# Mutations in a minibinder against a DUF4054 domain-containing protein

The target was a DUF4054 domain-containing protein, and the sequence used may represent a single domain of it. The binding site lay near its C-terminus, on a helical stretch and adjoining loops where arginines mix with hydrophobic residues. All structures and binding outcomes described here came from computation, and none was measured.

Target sequence: MVADKEFYYSTYHGKLSEADVEGCLARAEYMLHSLTLDRLQDGAWEQDETLAKCVRMAHCALADAQHAQDTAVLAGGKVTSESVGNWSRSVQQDDAQTGSFERRCLRIAAQYIPIRSGLLYRGVSGC

Starting binder sequence: NSPSEREELKEARSLMEKMIDALEKGKDADEYYNKLLPYWKKYPNKPDELSKRLDKAYLQYLAQ

Predicted starting complex, target first:
């Protein structure tokens, strides 16, 4: 576990309810490992207290993003009356698009985890 | 700072400027990044404004 519920509330000062927090943290942890290309597995990030806090803060922010994404998906029928009357698959597709959510999460994580850590950089060519 | 450390800092700052420029132009920055990794591992507690500009440049690239 990168950040636990106690860190989320006491250090990150998160606002997720007790009902949501553990599930969102669990799913956000999978996102964090994906964004960092499994570079957290060797545990080196925990040896540097400053980097460890950055990583845990990023995890918490991703939990919030996960909850916002869940809420948007559940409200998928909440569209403009114009969209509802001519309801389109593109509205559903945008809301449920995994690539779009993952890219947003990468940007969120990058606000906390510096590029000098070596954890997030994946090049310009996408390889 | 030893004279050797000051020279490494000058080189690292030059590489960061080149990496920022490459990222802003959407060009391959891997050469500069790979050369910076040993420096960052050797001096992990030396963040500066150029490091912050580098983070911003990568974030802006990711937004494209």
């Amino acid at each position: 576990m990168v950040a636990d519920k106690e860190f989320y509330y006491s250090t990150y000062h998160g606002k997720l309810s007790e009902a949501d927090v553990e599930g969102c943290l669990a799913r956000a942890e999978y996102m964090l490992h994906s964004l960092t290309l499994d570079r957290l597995q060797d545990g080196a990030w925990e040896q540097d207290e400053t980097l460890a806090k950055c990583v845990r803060m990023a995890h918490c922010a991703l939990a919030d993003a996960q909850h916002a994404q869940d809420t948007a998906v559940l409200a998928g029928g909440k569209v403009t009356s114009e969209s509802v009357g001519n309801w389109s698959r593109s509205v559903q597709q945008d809301d449920a698009q995994t690539g779009s959510f993952e890219r947003r999460c990468l940007r969120i994580a990058a606000q906390y985890i510096p590029i000098r850590s070596g954890l997030l950089y994946r090049g310009v060519s996408g390889c | 700072n030893s004279p050797s450390e000051r020279e490494e800092l000058k080189e690292a700052r030059s590489l960061m400027e080149k990496m920022i420029d490459a990222l802003e132009k959407g060009k391959d920055a891997d050469e500069y990044y790979n050369k910076l990794l040993p420096y960052w591992k050797k001096y992990p507690n030396k963040p500066d404004e150029l490091s912050k500009r580098l983070d911003k440049a990568y974030l802006q690239y990711l937004a494209q």

The binder was a 64-residue minibinder with three helices. In the starting model, its M19, D30, Y33 and Y58 surrounded target Y121, while its Y33, L54, D55 and Y58 met target I115. Binder W40 and P44 engaged target R116. Binder L59 and L62 lay along the target helix bearing L106, R107, A110 and Q111, and binder Y61 rested on target V124.

Each mutant was made from the best design so far, called the reference, and compared with it. The starting binder was the first reference. Mutations always refer to the binder.

## Y33E

Under Y33E, predicted affinity for the target fell sharply. In the reference, Y33 on helix 2 packed against target I115 and Y121, whereas the mutant could not be placed on the target with confidence. Glutamate replaces a broad aromatic ring with a smaller, charged group that is costly to bury, which may explain the result in this background. The mutation was not kept.

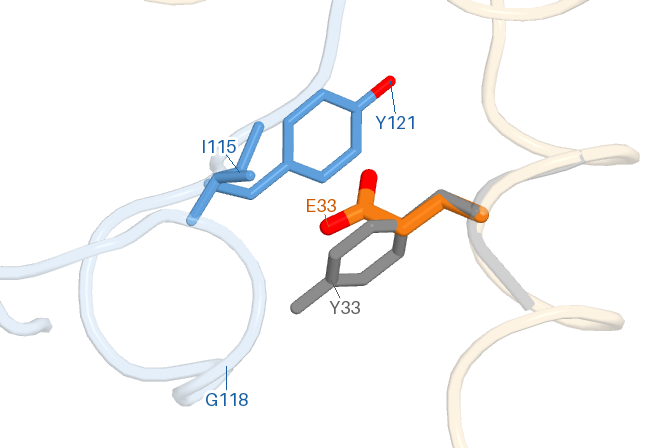
Y33E laid onto the earlier design's pose near target I115, G118 and Y121, with the old side chain gray, the new one orange and target residues blue. Each close-up shows one of several predicted models, with close polar atoms joined by dashes; only those that persist from model to model count as bonds in the text.

## L23S

The L23S mutant was predicted to associate less readily than the reference. L23, on helix 1, had only grazed target Y121 and V124, yet with serine there the model found no reliable binding arrangement. So little direct contact hardly explains the loss. Leucine may have supported the packing of the binder's own helices, a role that a small polar residue fills poorly. The reference stood.

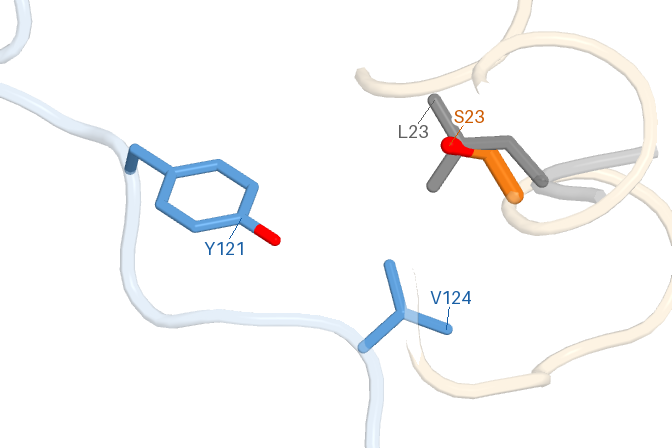
L23S beside target Y121 and V124.

## D28N and Y33E

D28N with Y33E was scored as a loss in predicted binding. Loop residue D28 had brushed target V124, while N28 made no persistent contact. E33 still lay against target Y121 but lacked the tyrosine's contact with I115. Binder Y43 and K46 gained backbone hydrogen bonds to target R116, and S51 also hydrogen-bonded to it. However, binder M19, L54 and D55 lost their packing on target Y121, I115 and P114, respectively. The new polar contacts apparently did not make up for the lost packing, and the pair was discarded.

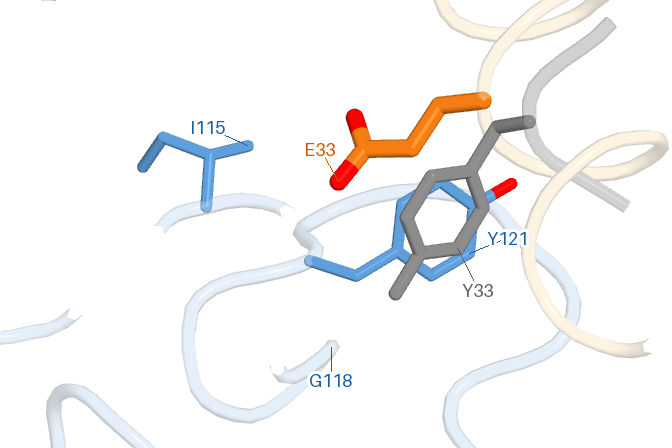
Y33E in the D28N/Y33E mutant, with target I115, G118 and Y121.

## Y33E and P47F

The predicted outcome of Y33E with P47F was a large gain in binding. E33 again packed on target Y121 alone, and F47, in the loop before helix 3, touched target R116 as lightly as the proline had. Larger changes occurred elsewhere. Binder N34 gained a hydrogen bond to Y121, L37 packed against that ring, and D48 formed a salt bridge with R116. The contacts of binder M19 and D30 with Y121, and the packing of D55 on target P114, were lost.

Because Y33E alone had fared badly, P47F made the difference in this background, although it was never tested with Y33 present. Proline restricts the backbone, so replacing it may have let the loop and the start of helix 3 settle with D48 facing R116. Both mutations were carried forward in the new reference.

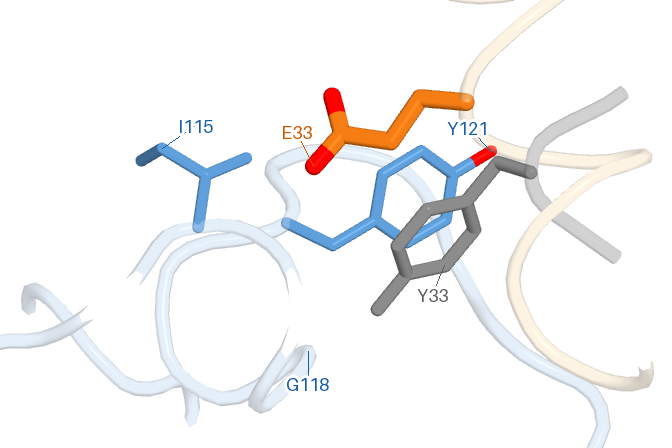
Y33E in the Y33E/P47F mutant, with target I115, G118 and Y121.

## E33R and P44A

The E33R/P44A mutant showed much poorer predicted binding. In the reference, E33 lay against target Y121 and loop residue P44 made a backbone hydrogen bond to target R116. The mutant's placement was too uncertain to assign contacts. Arginine would bring a long, positive side chain toward an arginine-rich surface, while alanine could keep the backbone bond but might loosen the loop presenting it. Either could have been responsible, and neither was kept.

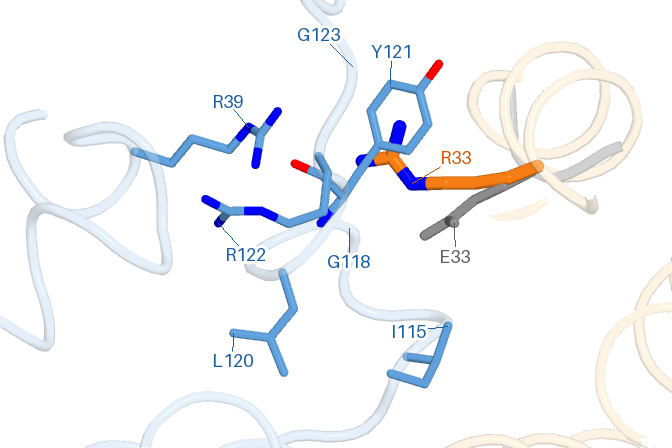
E33R laid onto the earlier design's pose, near target residues including R39, I115, Y121 and R122.

## W40E and Q64Y

With W40E and Q64Y, the binder's modelled hold on the target became far looser. W40, on helix 2, had packed against target I115 and R116, whereas the terminal Q64 had only skimmed target R103. No dependable complex emerged for the mutant. Glutamate can pair with arginine, but it cannot supply the flat surface that tryptophan lays against nonpolar and guanidinium groups. W40E was thus the likelier cause, though it was not isolated. The reference was unchanged.

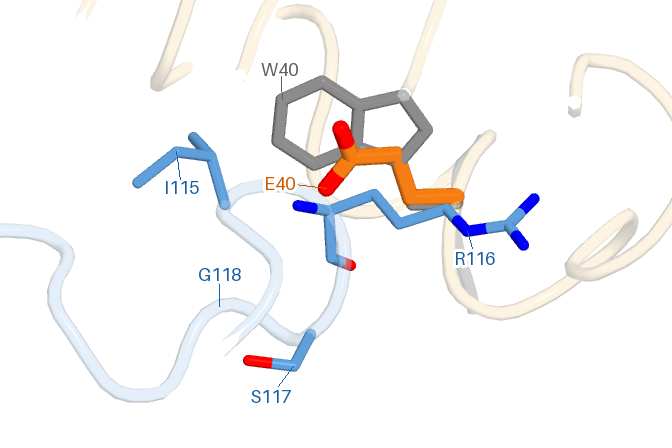
W40E laid onto the earlier design's pose, with target I115, R116, S117 and G118.

## L54I

Under L54I, predicted affinity went up. Position 54, on helix 3, packed against target I115 both before and after, so no new partner accounted for the gain. Isoleucine has the same size and hydrophobic character as leucine but branches closer to the backbone, and that shape may have fitted I115 more snugly. L54I joined Y33E and P47F in the reference.

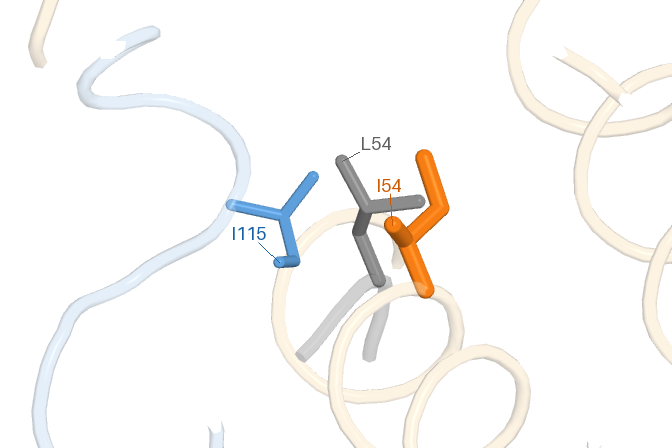
L54I beside target I115.

## D28N

The D28N mutant was expected to associate about as readily as the reference. In this background, neither aspartate nor asparagine at this loop position stayed in contact with the target. Removing the charge while preserving the shape seemed to matter little away from the interface. D28 was retained.

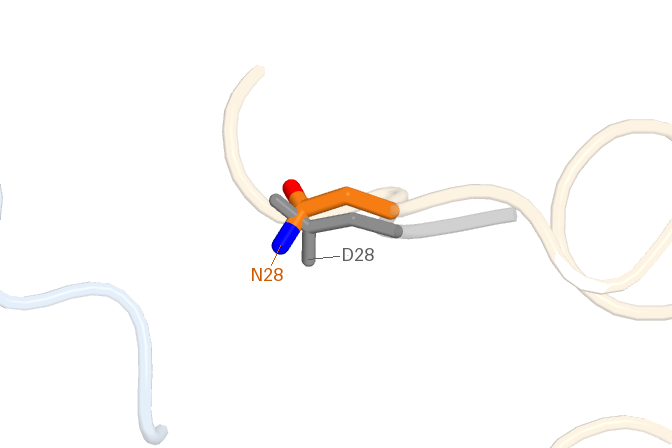
D28N, with no target residue close enough to be drawn.

## S51D and I54V

For S51D with I54V, both on helix 3, the computed verdict was a loss. S51 had packed on target R116 and hydrogen-bonded to it, and D51 kept the packing while forming a salt bridge. V54 still touched target I115. However, binder D48 lost its own salt bridge to R116, P44 lost its backbone hydrogen bond to that residue, and W40 no longer packed on I115.

D51 may simply have drawn the arginine away from its existing partners, and valine, one carbon smaller than isoleucine, may have filled the space beside I115 less well. The two effects could not be separated, and the pair was dropped.

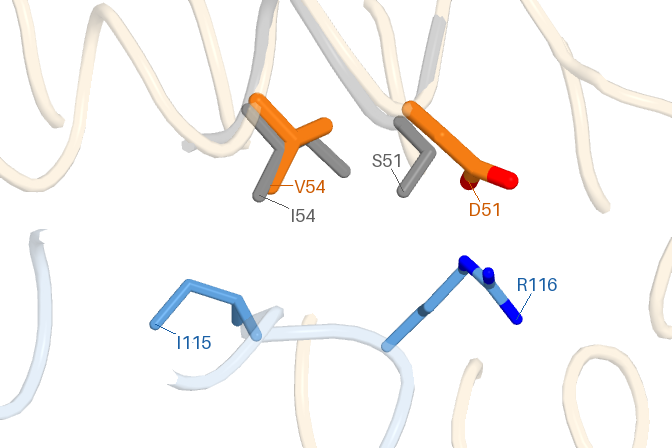
S51D and I54V with target I115 and R116.

## D48Y and Y61M

The outcome of D48Y with Y61M was a large predicted loss of binding. Near opposite ends of helix 3, D48 had formed a salt bridge with target R116 and Y61 had lightly touched target R103. The model could not settle on a position for the mutant. Tyrosine lacks the negative charge needed for the salt bridge, which offers a plausible explanation, but removal of the ring at position 61 may also have contributed. Neither mutation was adopted.

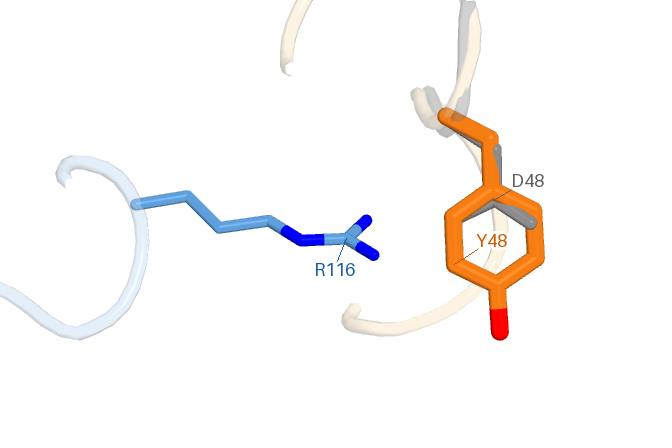
D48Y laid onto the earlier design's pose beside target R116.

## W40L and Q64S

The W40L/Q64S mutant showed far poorer binding in the prediction. W40 had covered target I115 and R116, Q64 had no lasting contact, and the mutant yielded no trustworthy complex. Leucine is hydrophobic but much smaller than tryptophan. Together with the W40E mutant, this suggested that position 40 needed a large aromatic surface, with the caveat that both mutants also altered Q64. The reference stood.

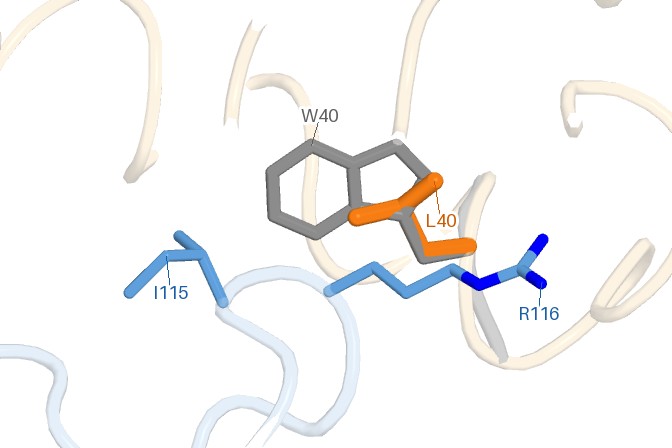
W40L laid onto the earlier design's pose, with target I115 and R116.

## N1Q

N1Q left the predicted hold on the target essentially neither tighter nor looser. The N-terminal residue made no sustained target contact in either form, so lengthening its amide side chain by one carbon had little to act on. The mutation was not carried forward.

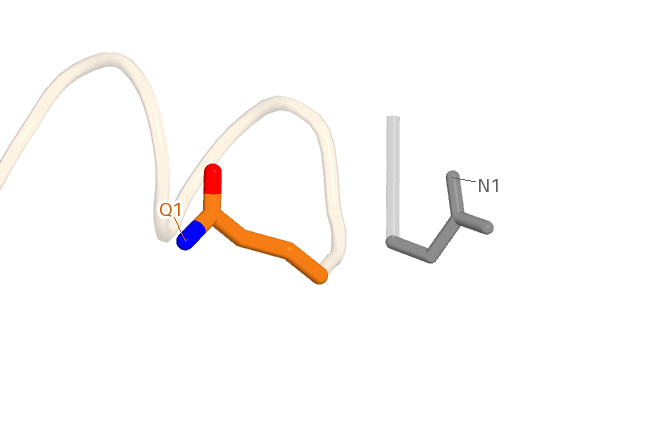
N1Q, with the old binder laid onto the new pose and no target residue close enough to be drawn.

## E7A

Under E7A, computed affinity held about steady. Position 7, on helix 1, did not engage the target as either glutamate or alanine. Alanine suits a helix well, and the lost charge had no evident partner on the target. E7 remained in the reference.

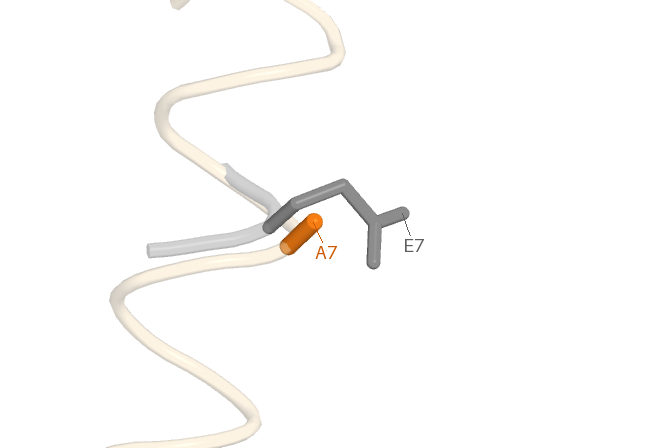
E7A, with no target residue near enough to be shown.

## E11D and A12M

The E11D/A12M mutant was predicted to associate more readily than the reference. Neither helix 1 position made regular contact with the target before or after, so the contacts did not explain the gain. Methionine might have improved packing within the binder, while aspartate shortened a side chain without changing its charge, but neither could be credited individually. Both were carried forward.

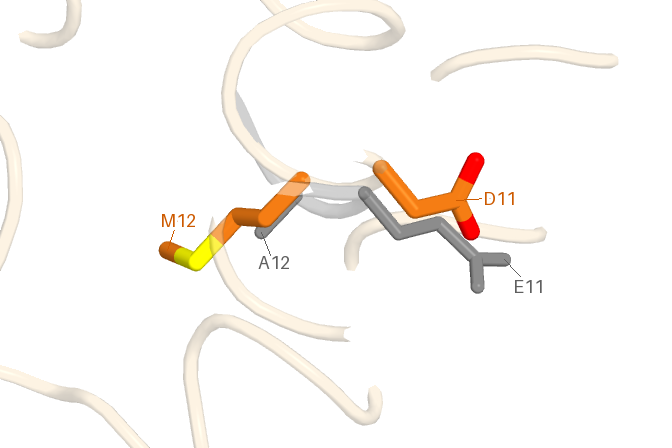
E11D and A12M, with no target residue close enough to be drawn.

## L37A

L37A was scored as a large loss in predicted binding. L37, on helix 2, had packed against target Y121, whereas alanine no longer kept contact with the target. Binder N34 also lost its hydrogen bond to Y121, and W40 its packing on target I115. In exchange, binder M19 packed on Y121, D30 made a backbone hydrogen bond to it, and D55 packed on target P114, partly recalling the starting interface. Leucine therefore appeared to hold Y121 in an arrangement that also served neighboring contacts. L37 was retained.

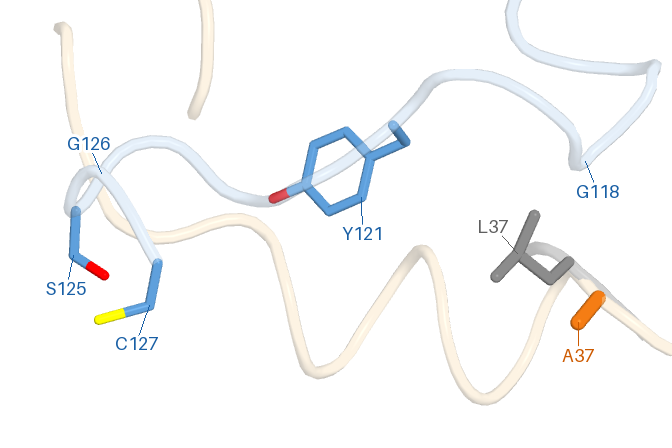
L37A with target G118, Y121, S125, G126 and C127.

## D30E and Y61L

The modelled outcome of D30E with Y61L was a large loss of binding. D30, on helix 2, had both packed on target Y121 and hydrogen-bonded to it, but the longer E30 made only glancing contact. L61, on helix 3, preserved the backbone hydrogen bond to target R103 and added packing on target C127. The binder shifted on the target, and its N34 and L37 both lost hold of Y121. The extra carbon at position 30 may have disturbed the fit around that ring, or L61 may have favored the shifted position. Neither mutation was kept.

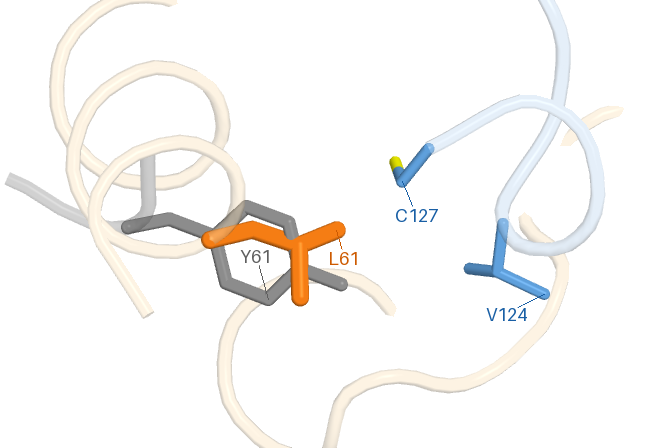
Y61L in the D30E/Y61L mutant, with target V124 and C127.

## The resulting design

The best design carried E11D, A12M, Y33E, P47F and L54I. It was predicted to bind far better than the starting binder, and its interface was modelled with confidence.

Final binder sequence: NSPSEREELKDMRSLMEKMIDALEKGKDADEYENKLLPYWKKYPNKFDELSKRIDKAYLQYLAQ

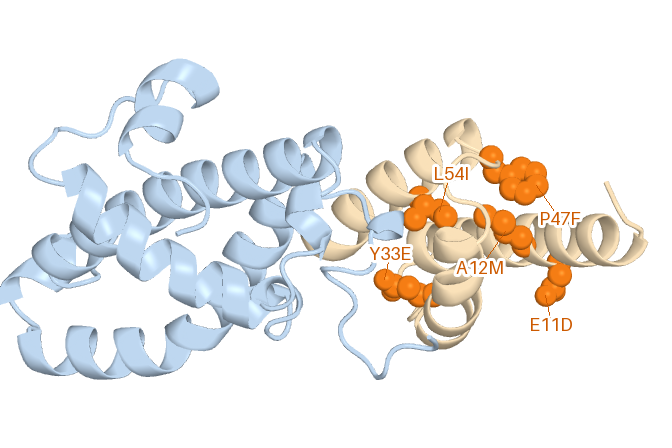
The whole final complex, with the target pale blue, the binder pale orange and side chains that differ from the start as orange spheres.

## What the predictions favored at this site

The predictions favored a binder that enclosed target Y121 with helix 2. Binder L37 supplied a hydrophobic side chain that alanine could not replace, the short polar D30 and N34 supplied hydrogen bonds, and E33 packed alongside. That glutamate was favorable only together with P47F.

Target I115 was best served by nonpolar bulk from binder W40, I54 and Y58, with isoleucine preferred to leucine at position 54 and D55 hydrogen-bonding to the target backbone. Target R116 was held by the tryptophan at 40, the backbone of P44, a negative charge at 48 and a small serine at 51. Farther along helix 3, binder Y58, L59 and L62 covered target L106, R107, A110 and Q111, while Y61 and L62 made backbone hydrogen bonds to target R103.

The predictions argued against shrinking L37, against serine at 23, and against glutamate at 33 while P47 remained. With less certainty, since the mutations came in pairs, they also disfavored replacing W40, P44, D48 or Y61, lengthening D30, shrinking I54, placing a positive charge at 33, or adding a competing acid at 51. A new salt bridge or hydrogen bond did not improve predicted binding where it came with lost contacts around I115, R116 or Y121, unless, as with Y33E and P47F, those same target residues gained suitable partners in a better overall fit.